Minibinder variants against a bacterial type-4 uracil-DNA glycosylase

The target was a bacterial type-4 uracil-DNA glycosylase, a repair enzyme that removes uracil from DNA. The site spanned several helices, strands and loops, with many positively charged side chains set among small polar and nonpolar ones.

Target sequence: MPDAAAFVPSDANLDELHDAARRCHGCELYRPATQTVFGEGPEDAEIVLVGEQPGDQEDRQGHPFVGPAGRLLDRALDEAGIDRERVYVTNAVKHFKFTERGKRRIHQQPGRTEIVACAPWFEAELAAVRPRLVVCLGSIAAKALLGQSFRVTVDRGRFLSVREFQVLATVHPSAVLRAPDRDAAYAGFLADLKTARSMFPSPTTG

Starting design, a minibinder of 66 residues: SKKTLKQLKDIVYDNDYGEGKEAFVKAIKARAKKYGVDTSKVNFSNEDEHADFLNKHKDVLKKVDF

Every structure described here was predicted by computer, and every outcome came from scoring the modelled interface, with nothing measured.

In the starting design, the binder's helix 1 and the loop after it reached target S139, R151 and T153, while helices 2 and 3 gathered around target R178. Each variant was made from the best design up to that point, called the reference, and compared with it. All mutations were in the binder.

Y13L/L61F changed a helix 1 tyrosine that rested against target T153, V171 and A175, and a helix 3 leucine that only grazed target P180. The variant was far less likely to bind, by the model. It could not be placed reliably on the target, so there were no new contacts to interpret, and the effects of the two mutations could not be separated.

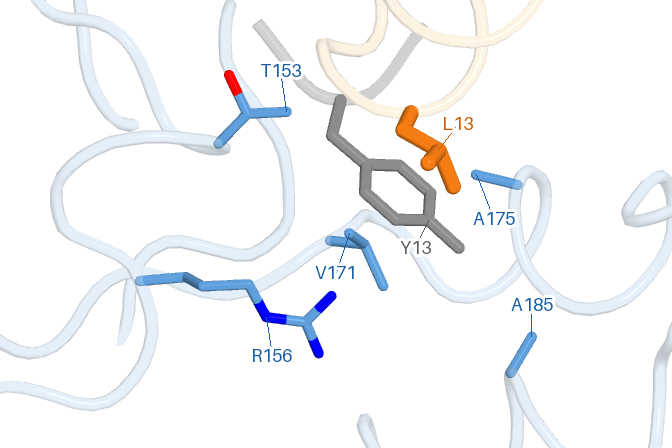
Y13L near target T153, V171 and A175, with the old side chain in gray, the new one in orange and target residues in blue. These views use one predicted model apiece and draw its polar contacts as dashes; a bond that most other predictions lack is treated as absent in the text.

D10E/N43G lengthened an aspartate in helix 1 that touched target T153 and removed a loop side chain that lay against target R104. It underperformed badly in silico, and no dependable complex emerged. Glycine may have loosened the loop as well as giving up its contact, although it was not tested alone.

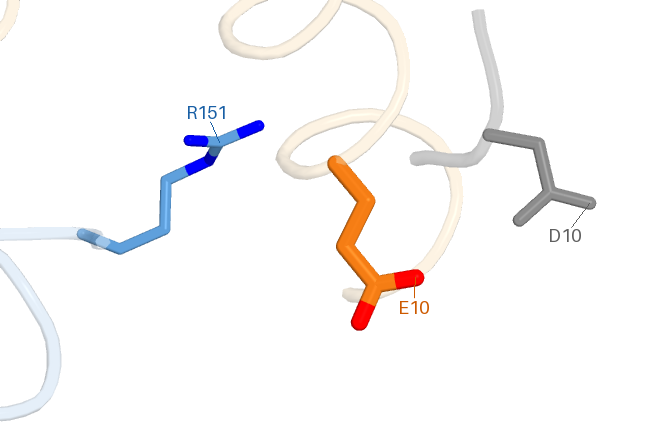
D10E beside target R151, with the old binder laid onto the new pose.

I28V/F44V shrank two nonpolar residues at the fringe of the interface. Binder I28, in helix 2, brushed target R178 and P180, and binder F44, in a loop, brushed R178. The result was expected to be a much weaker binder, with an uncertain position on the target. Such faint contacts hardly explained the loss, and the smaller side chains may instead have left gaps within the binder.

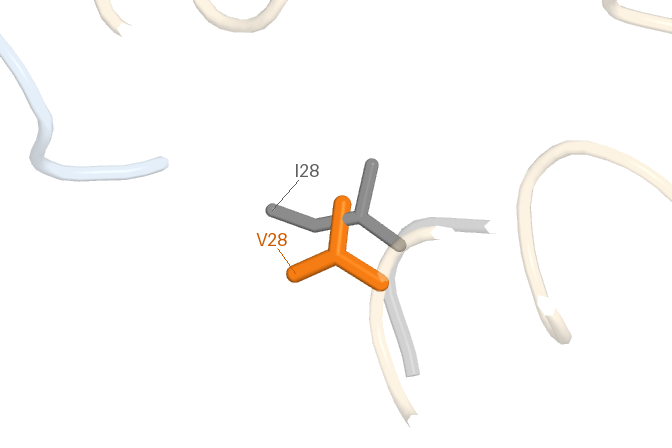
I28V, with the old binder superimposed on the new pose.

I28E put a carboxylate in place of the same isoleucine, just within reach of target R178 and P180. This mutation was predicted to be very harmful, and the model found no convincing placement. If position 28 helps form the binder's core, burying a charge there would probably disturb the fold.

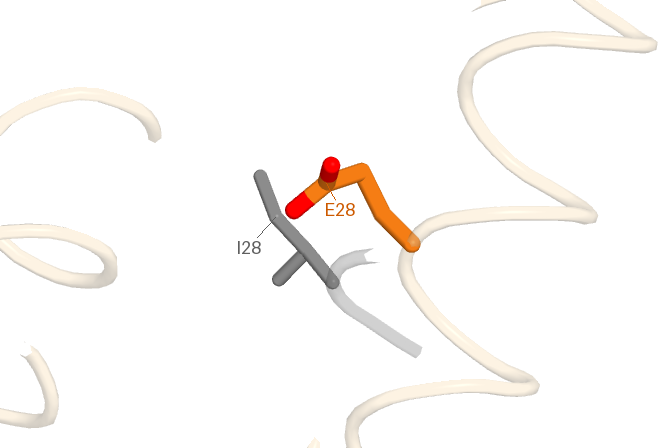
I28E, with the old binder overlaid on the new pose.

K9L/Y13L placed two leucines one turn apart on helix 1. Binder K9 had formed a salt bridge with target D181, and Y13 had touched target T153, V171 and A175. The variant outperformed the starting design in silico by a wide margin and became the reference. L9 lay against target P180, and L13 kept the contacts with T153 and V171. Elsewhere, binder N15 gained a hydrogen bond to target K143, binder N46 met target I106, and binder E47 moved its hydrogen bond from target S174 to H107. The leucines plausibly suited the nonpolar surfaces of proline and valine. Since Y13L had fared poorly alongside L61F, its effect appeared to depend on its partner, and the gain could be assigned only to the pair.

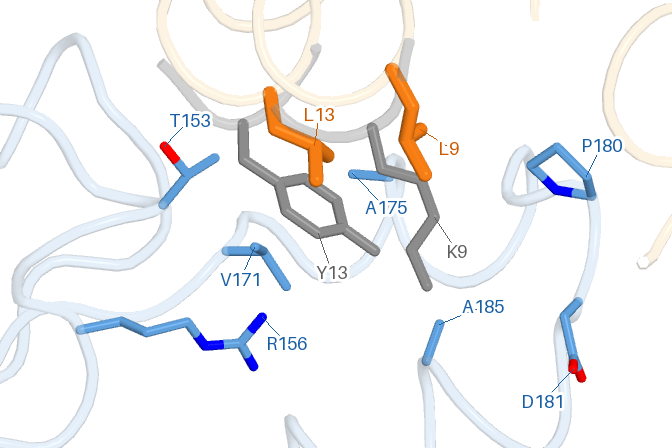
K9L and Y13L among target T153, V171, A175, P180 and D181.

N46D gave a negative charge to the loop residue that now touched target I106. It was predicted to be helpful and was carried into the reference. D46 stayed against I106 and added a salt bridge with target R104, while binder N43 came into contact with target R101. Because aspartate and asparagine are nearly the same shape, the benefit probably came from placing an acid beside this basic strand.

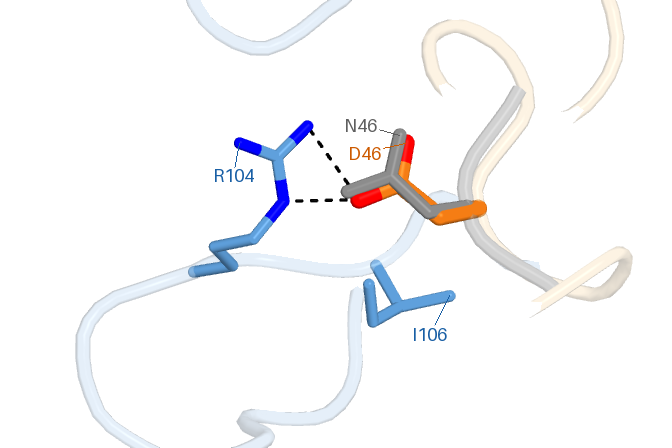
N46D next to target R104 and I106.

D46W/L54W introduced two tryptophans, replacing the aspartate at target R104 and I106 and a helix 3 leucine that leaned on target R178 and A179. By the model, binding became much less likely. W46 left the strand for R178, and W54 lay against A179 and P180. Binder F66 reached target P180, but binder L5 and F24 lost it, and binder N43 lost a hydrogen bond to target R101. The bulky rings seemed to have forced a poorer arrangement of the interface.

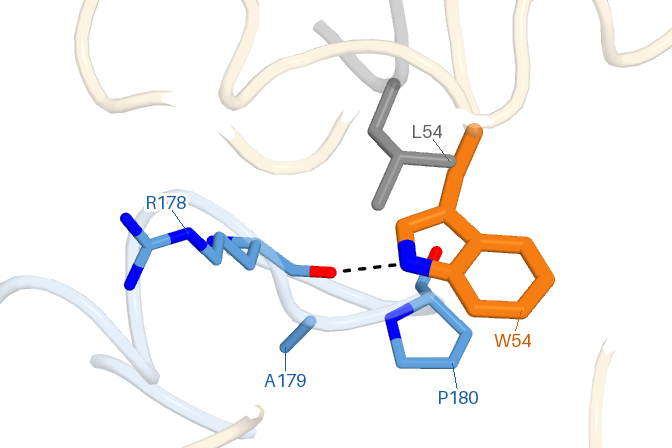
L54W beside target R178, A179 and P180.

D10Y exchanged the small helix 1 acid touching target T153 for an aromatic ring. A far weaker binder was expected, and its orientation on the target was unresolved. Tyrosine may have been too large here, or the negative charge may have mattered near a basic surface.

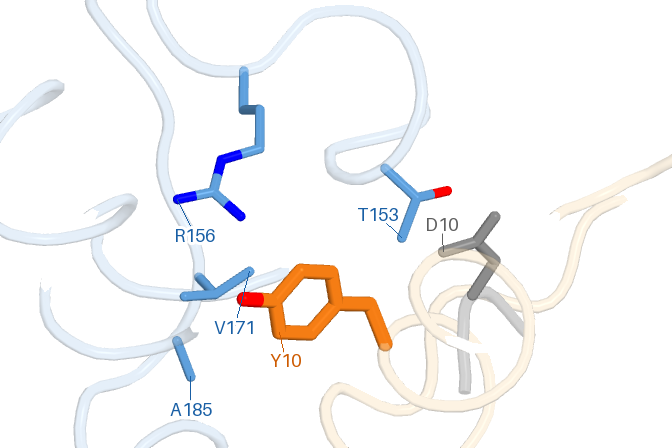
D10Y with target T153, R156, V171 and A185.

Y17R/K62T altered a loop tyrosine that lay on target A175 and R178, together with a helix 3 lysine that touched target D181. In silico, the pair fell far short of the reference and gave no trustworthy complex. An arginine at binder position 17 could have repelled target R178, though removing the lysine may also have contributed.

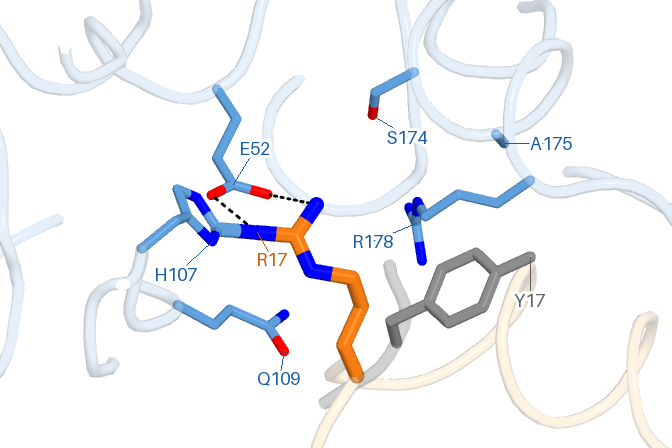
Y17R amid target E52, H107, Q109, A175 and R178.

L13A/Y17E trimmed the leucine on target T153 and V171 and put an acid in place of the tyrosine on target A175 and R178. The combination was predicted to be severely harmful, with no reliable contacts to examine. Both mutations removed nonpolar surface, and any attraction between the glutamate and target R178 apparently did not compensate.

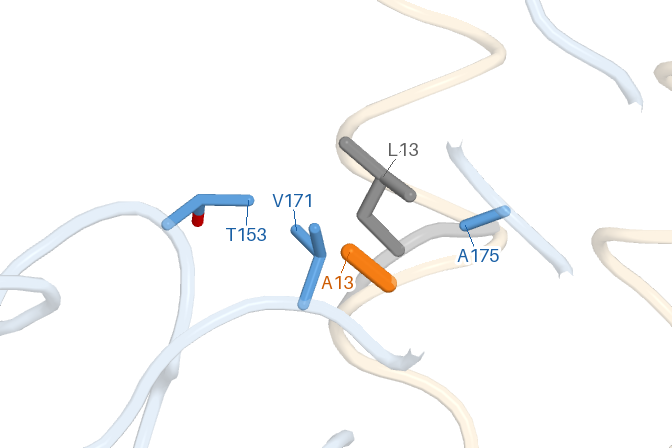
L13A facing target T153, V171 and A175.

D46M/L54M put methionine at two positions, where the aspartate had engaged target R104 and I106 and the leucine had touched target R178 and A179. This variant was expected to be a stronger binder and took over as the reference. M46 gave up the salt bridge but lay along both R104 and I106, and M54 reached R178 and P180. Binder D16 gained hydrogen bonding to target S139 and binder S45 met target I106, while binder N43 let go of target R101. Flexible methionines may have fitted where rigid tryptophans had not, making a charge at position 46 dispensable. Neither mutation was tested separately.

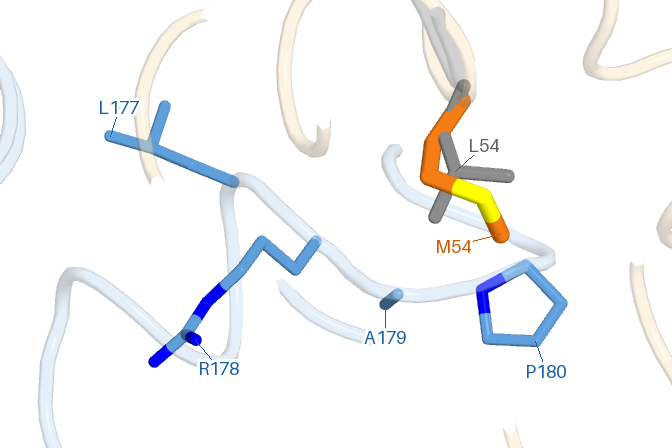
L54M alongside target L177, R178, A179 and P180.

D14Y/N55M changed the end of helix 1 and a helix 3 asparagine that touched target R182. Binder D14 had formed a salt bridge with target R151 and hydrogen bonds to the backbone of V152 and T153 and the side chain of T153, while its own backbone bonded to target S139 and K143. The variant greatly underperformed in silico and had no well-defined placement. Tyrosine was unlikely to reproduce the compact carboxylate's network, but N55M could have shared in the loss.

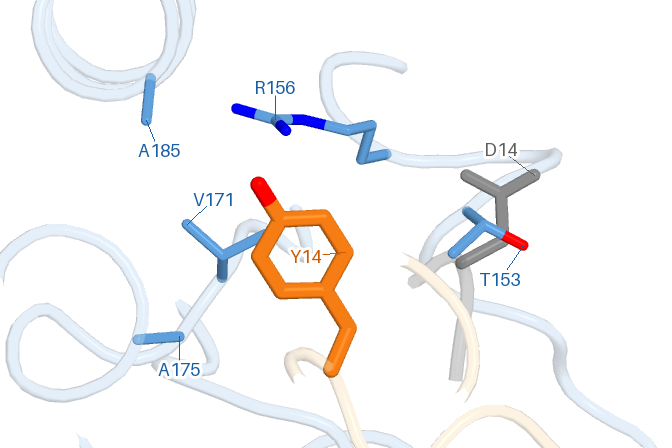
D14Y near target T153, R156 and V171, with the old binder laid onto the new pose.

N15L/K62R replaced a helix 1 asparagine, whose backbone was hydrogen-bonded to target Q109 and S139, and the lysine beside target D181. The model rated it far less likely to bind and could not settle on a complex. The earlier contacts did not readily explain this, since leucine retains the backbone groups and arginine the charge.

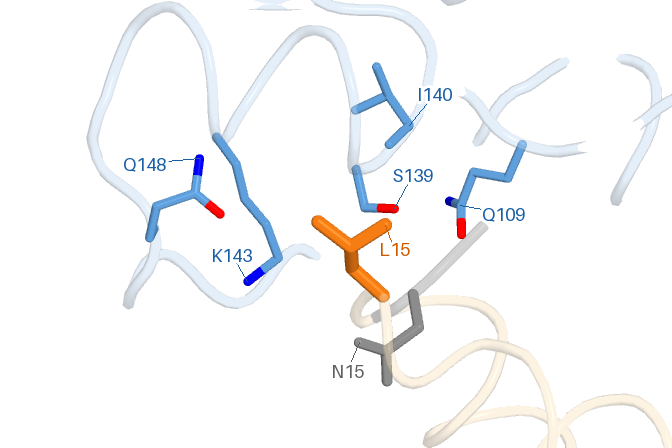
N15L among target Q109, S139, I140 and K143.

L5F/D10E enlarged two helix 1 residues, the leucine on target P180 and the aspartate on target T153. The pair was predicted to be harmless but of no clear benefit, so the reference was kept. F5 and E10 held the same partners. Binder M54 gained a contact with target A179, whereas binder L13 lost target V171 and binder D16 lost hydrogen bonding to target S139. The tolerance of glutamate suggested that N43G had been the costly half of D10E/N43G, though the background differed.

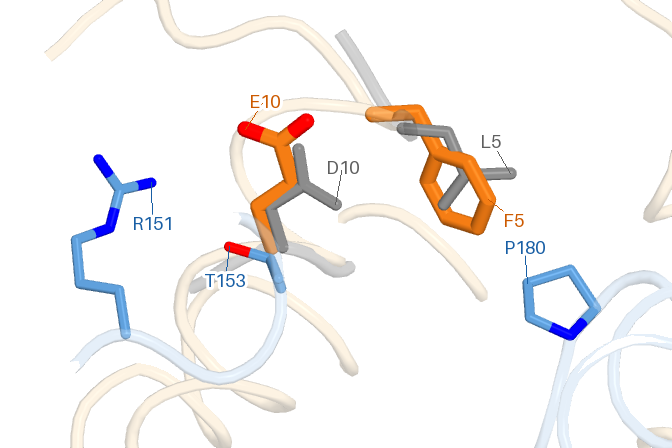
L5F and D10E with target R151, T153 and P180.

E47W/E49Q removed two acids from helix 3. Binder E47 had a hydrogen bond to target H107 and a salt bridge with target R178, and E49 had a salt bridge with target R104. The expected result was a much weaker binder. W47 bonded to target E52 and, through its backbone, to Q109, and it also touched H172, S174 and A175. Q49 found no lasting partner, and binder L5 and S45 lost target P180 and I106, respectively. The new contacts probably could not make up for the missing charge pairs.

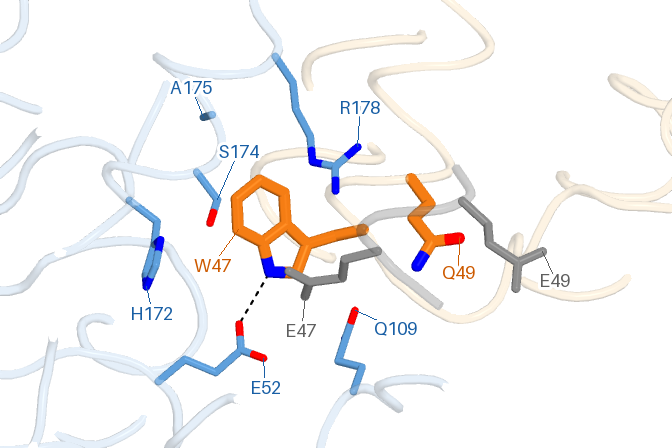
E47W and E49Q with target E52, Q109, H172 and R178, the old binder superimposed on the new pose.

E49D shortened the glutamate paired with target R104 by one methylene group. Binding was far less likely, by the model, and the binder's position became uncertain. With the charge unchanged, the cause may have been aspartate's shorter reach or its poorer fit in a helix.

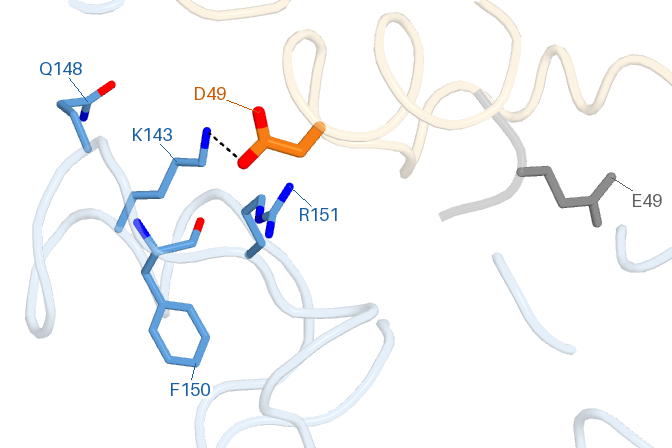
E49D with target K143, Q148, F150 and R151, the old binder overlaid on the new pose.

M54L/N55M restored leucine at the position touching target R178 and P180 and replaced the neighboring asparagine on target R182. Together they were predicted to be highly harmful, yielding no credible complex. Leucine had been compatible with earlier references and both variants carrying N55M did poorly, which cast suspicion on N55M without isolating it.

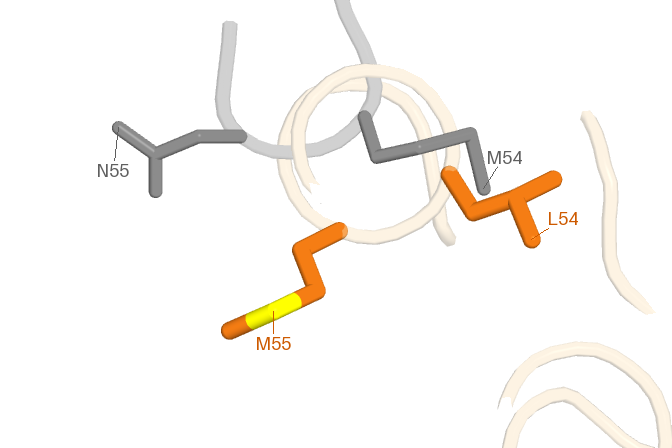
M54L and N55M, with the old binder laid onto the new pose.

L13Y/D14Y set two tyrosines side by side, replacing the leucine on target T153 and V171 and the aspartate bonded to target R151, V152 and T153. It underperformed the reference heavily in silico and could not be positioned with confidence. The starting design had accommodated Y13, so losing the D14 network seemed the likelier main cause.

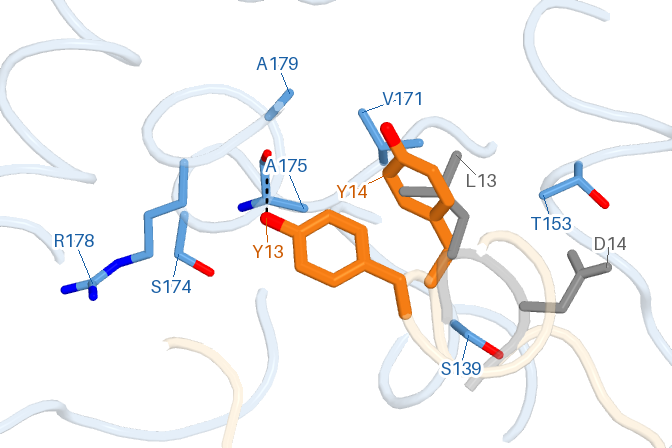
L13Y and D14Y near target S139, T153, V171, A175 and R178.

The best design overall was the reference established by D46M/L54M, which differed from the start by K9L/Y13L/N46M/L54M. It was expected to be a far stronger binder than the starting design, and its interface was predicted with confidence.

Final sequence: SKKTLKQLLDIVLDNDYGEGKEAFVKAIKARAKKYGVDTSKVNFSMEDEHADFMNKHKDVLKKVDF

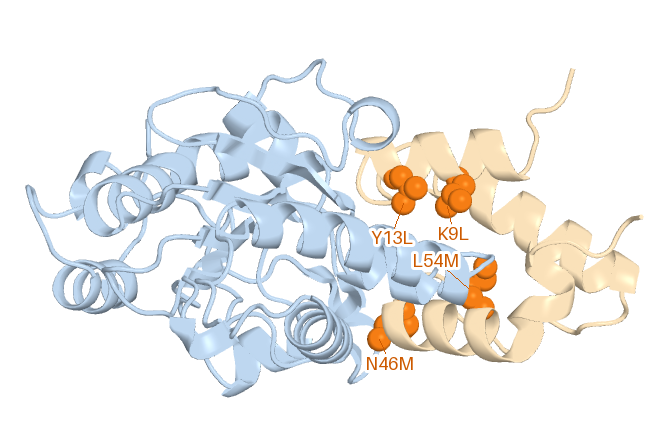
The whole final complex, with the target in pale blue, the binder in pale orange and the side chains that differ from the start as orange spheres.

The predictions favored a binder with a compact polar anchor at the end of helix 1, where D14 engaged target R151 through T153 and D16 bonded to target S139 and I140. They also favored glutamates at binder positions 47 and 49 to reach target R178 and R104. Around these charges, the preferred side chains were nonpolar and of moderate size, as judged in pairs: leucines at 9 and 13 against target P180, T153 and V171, and methionines at 46 and 54 against target R104, I106, R178 and P180. Aspartate also served at 46, and either acid appeared acceptable at 10. Binder Y17 on target A175 and R178, and binder N55 on target R182, seemed worth keeping, though that evidence came only from double mutations.

The clearest things to avoid, by the model, were tyrosine at binder position 10, glutamate at 28 and a shortened acid at 49. The paired mutations also argued against tyrosine at 14, a charge at 17, tryptophans at 46, 47 and 54, and smaller side chains at 28 and 44, which may have supported the binder's own fold.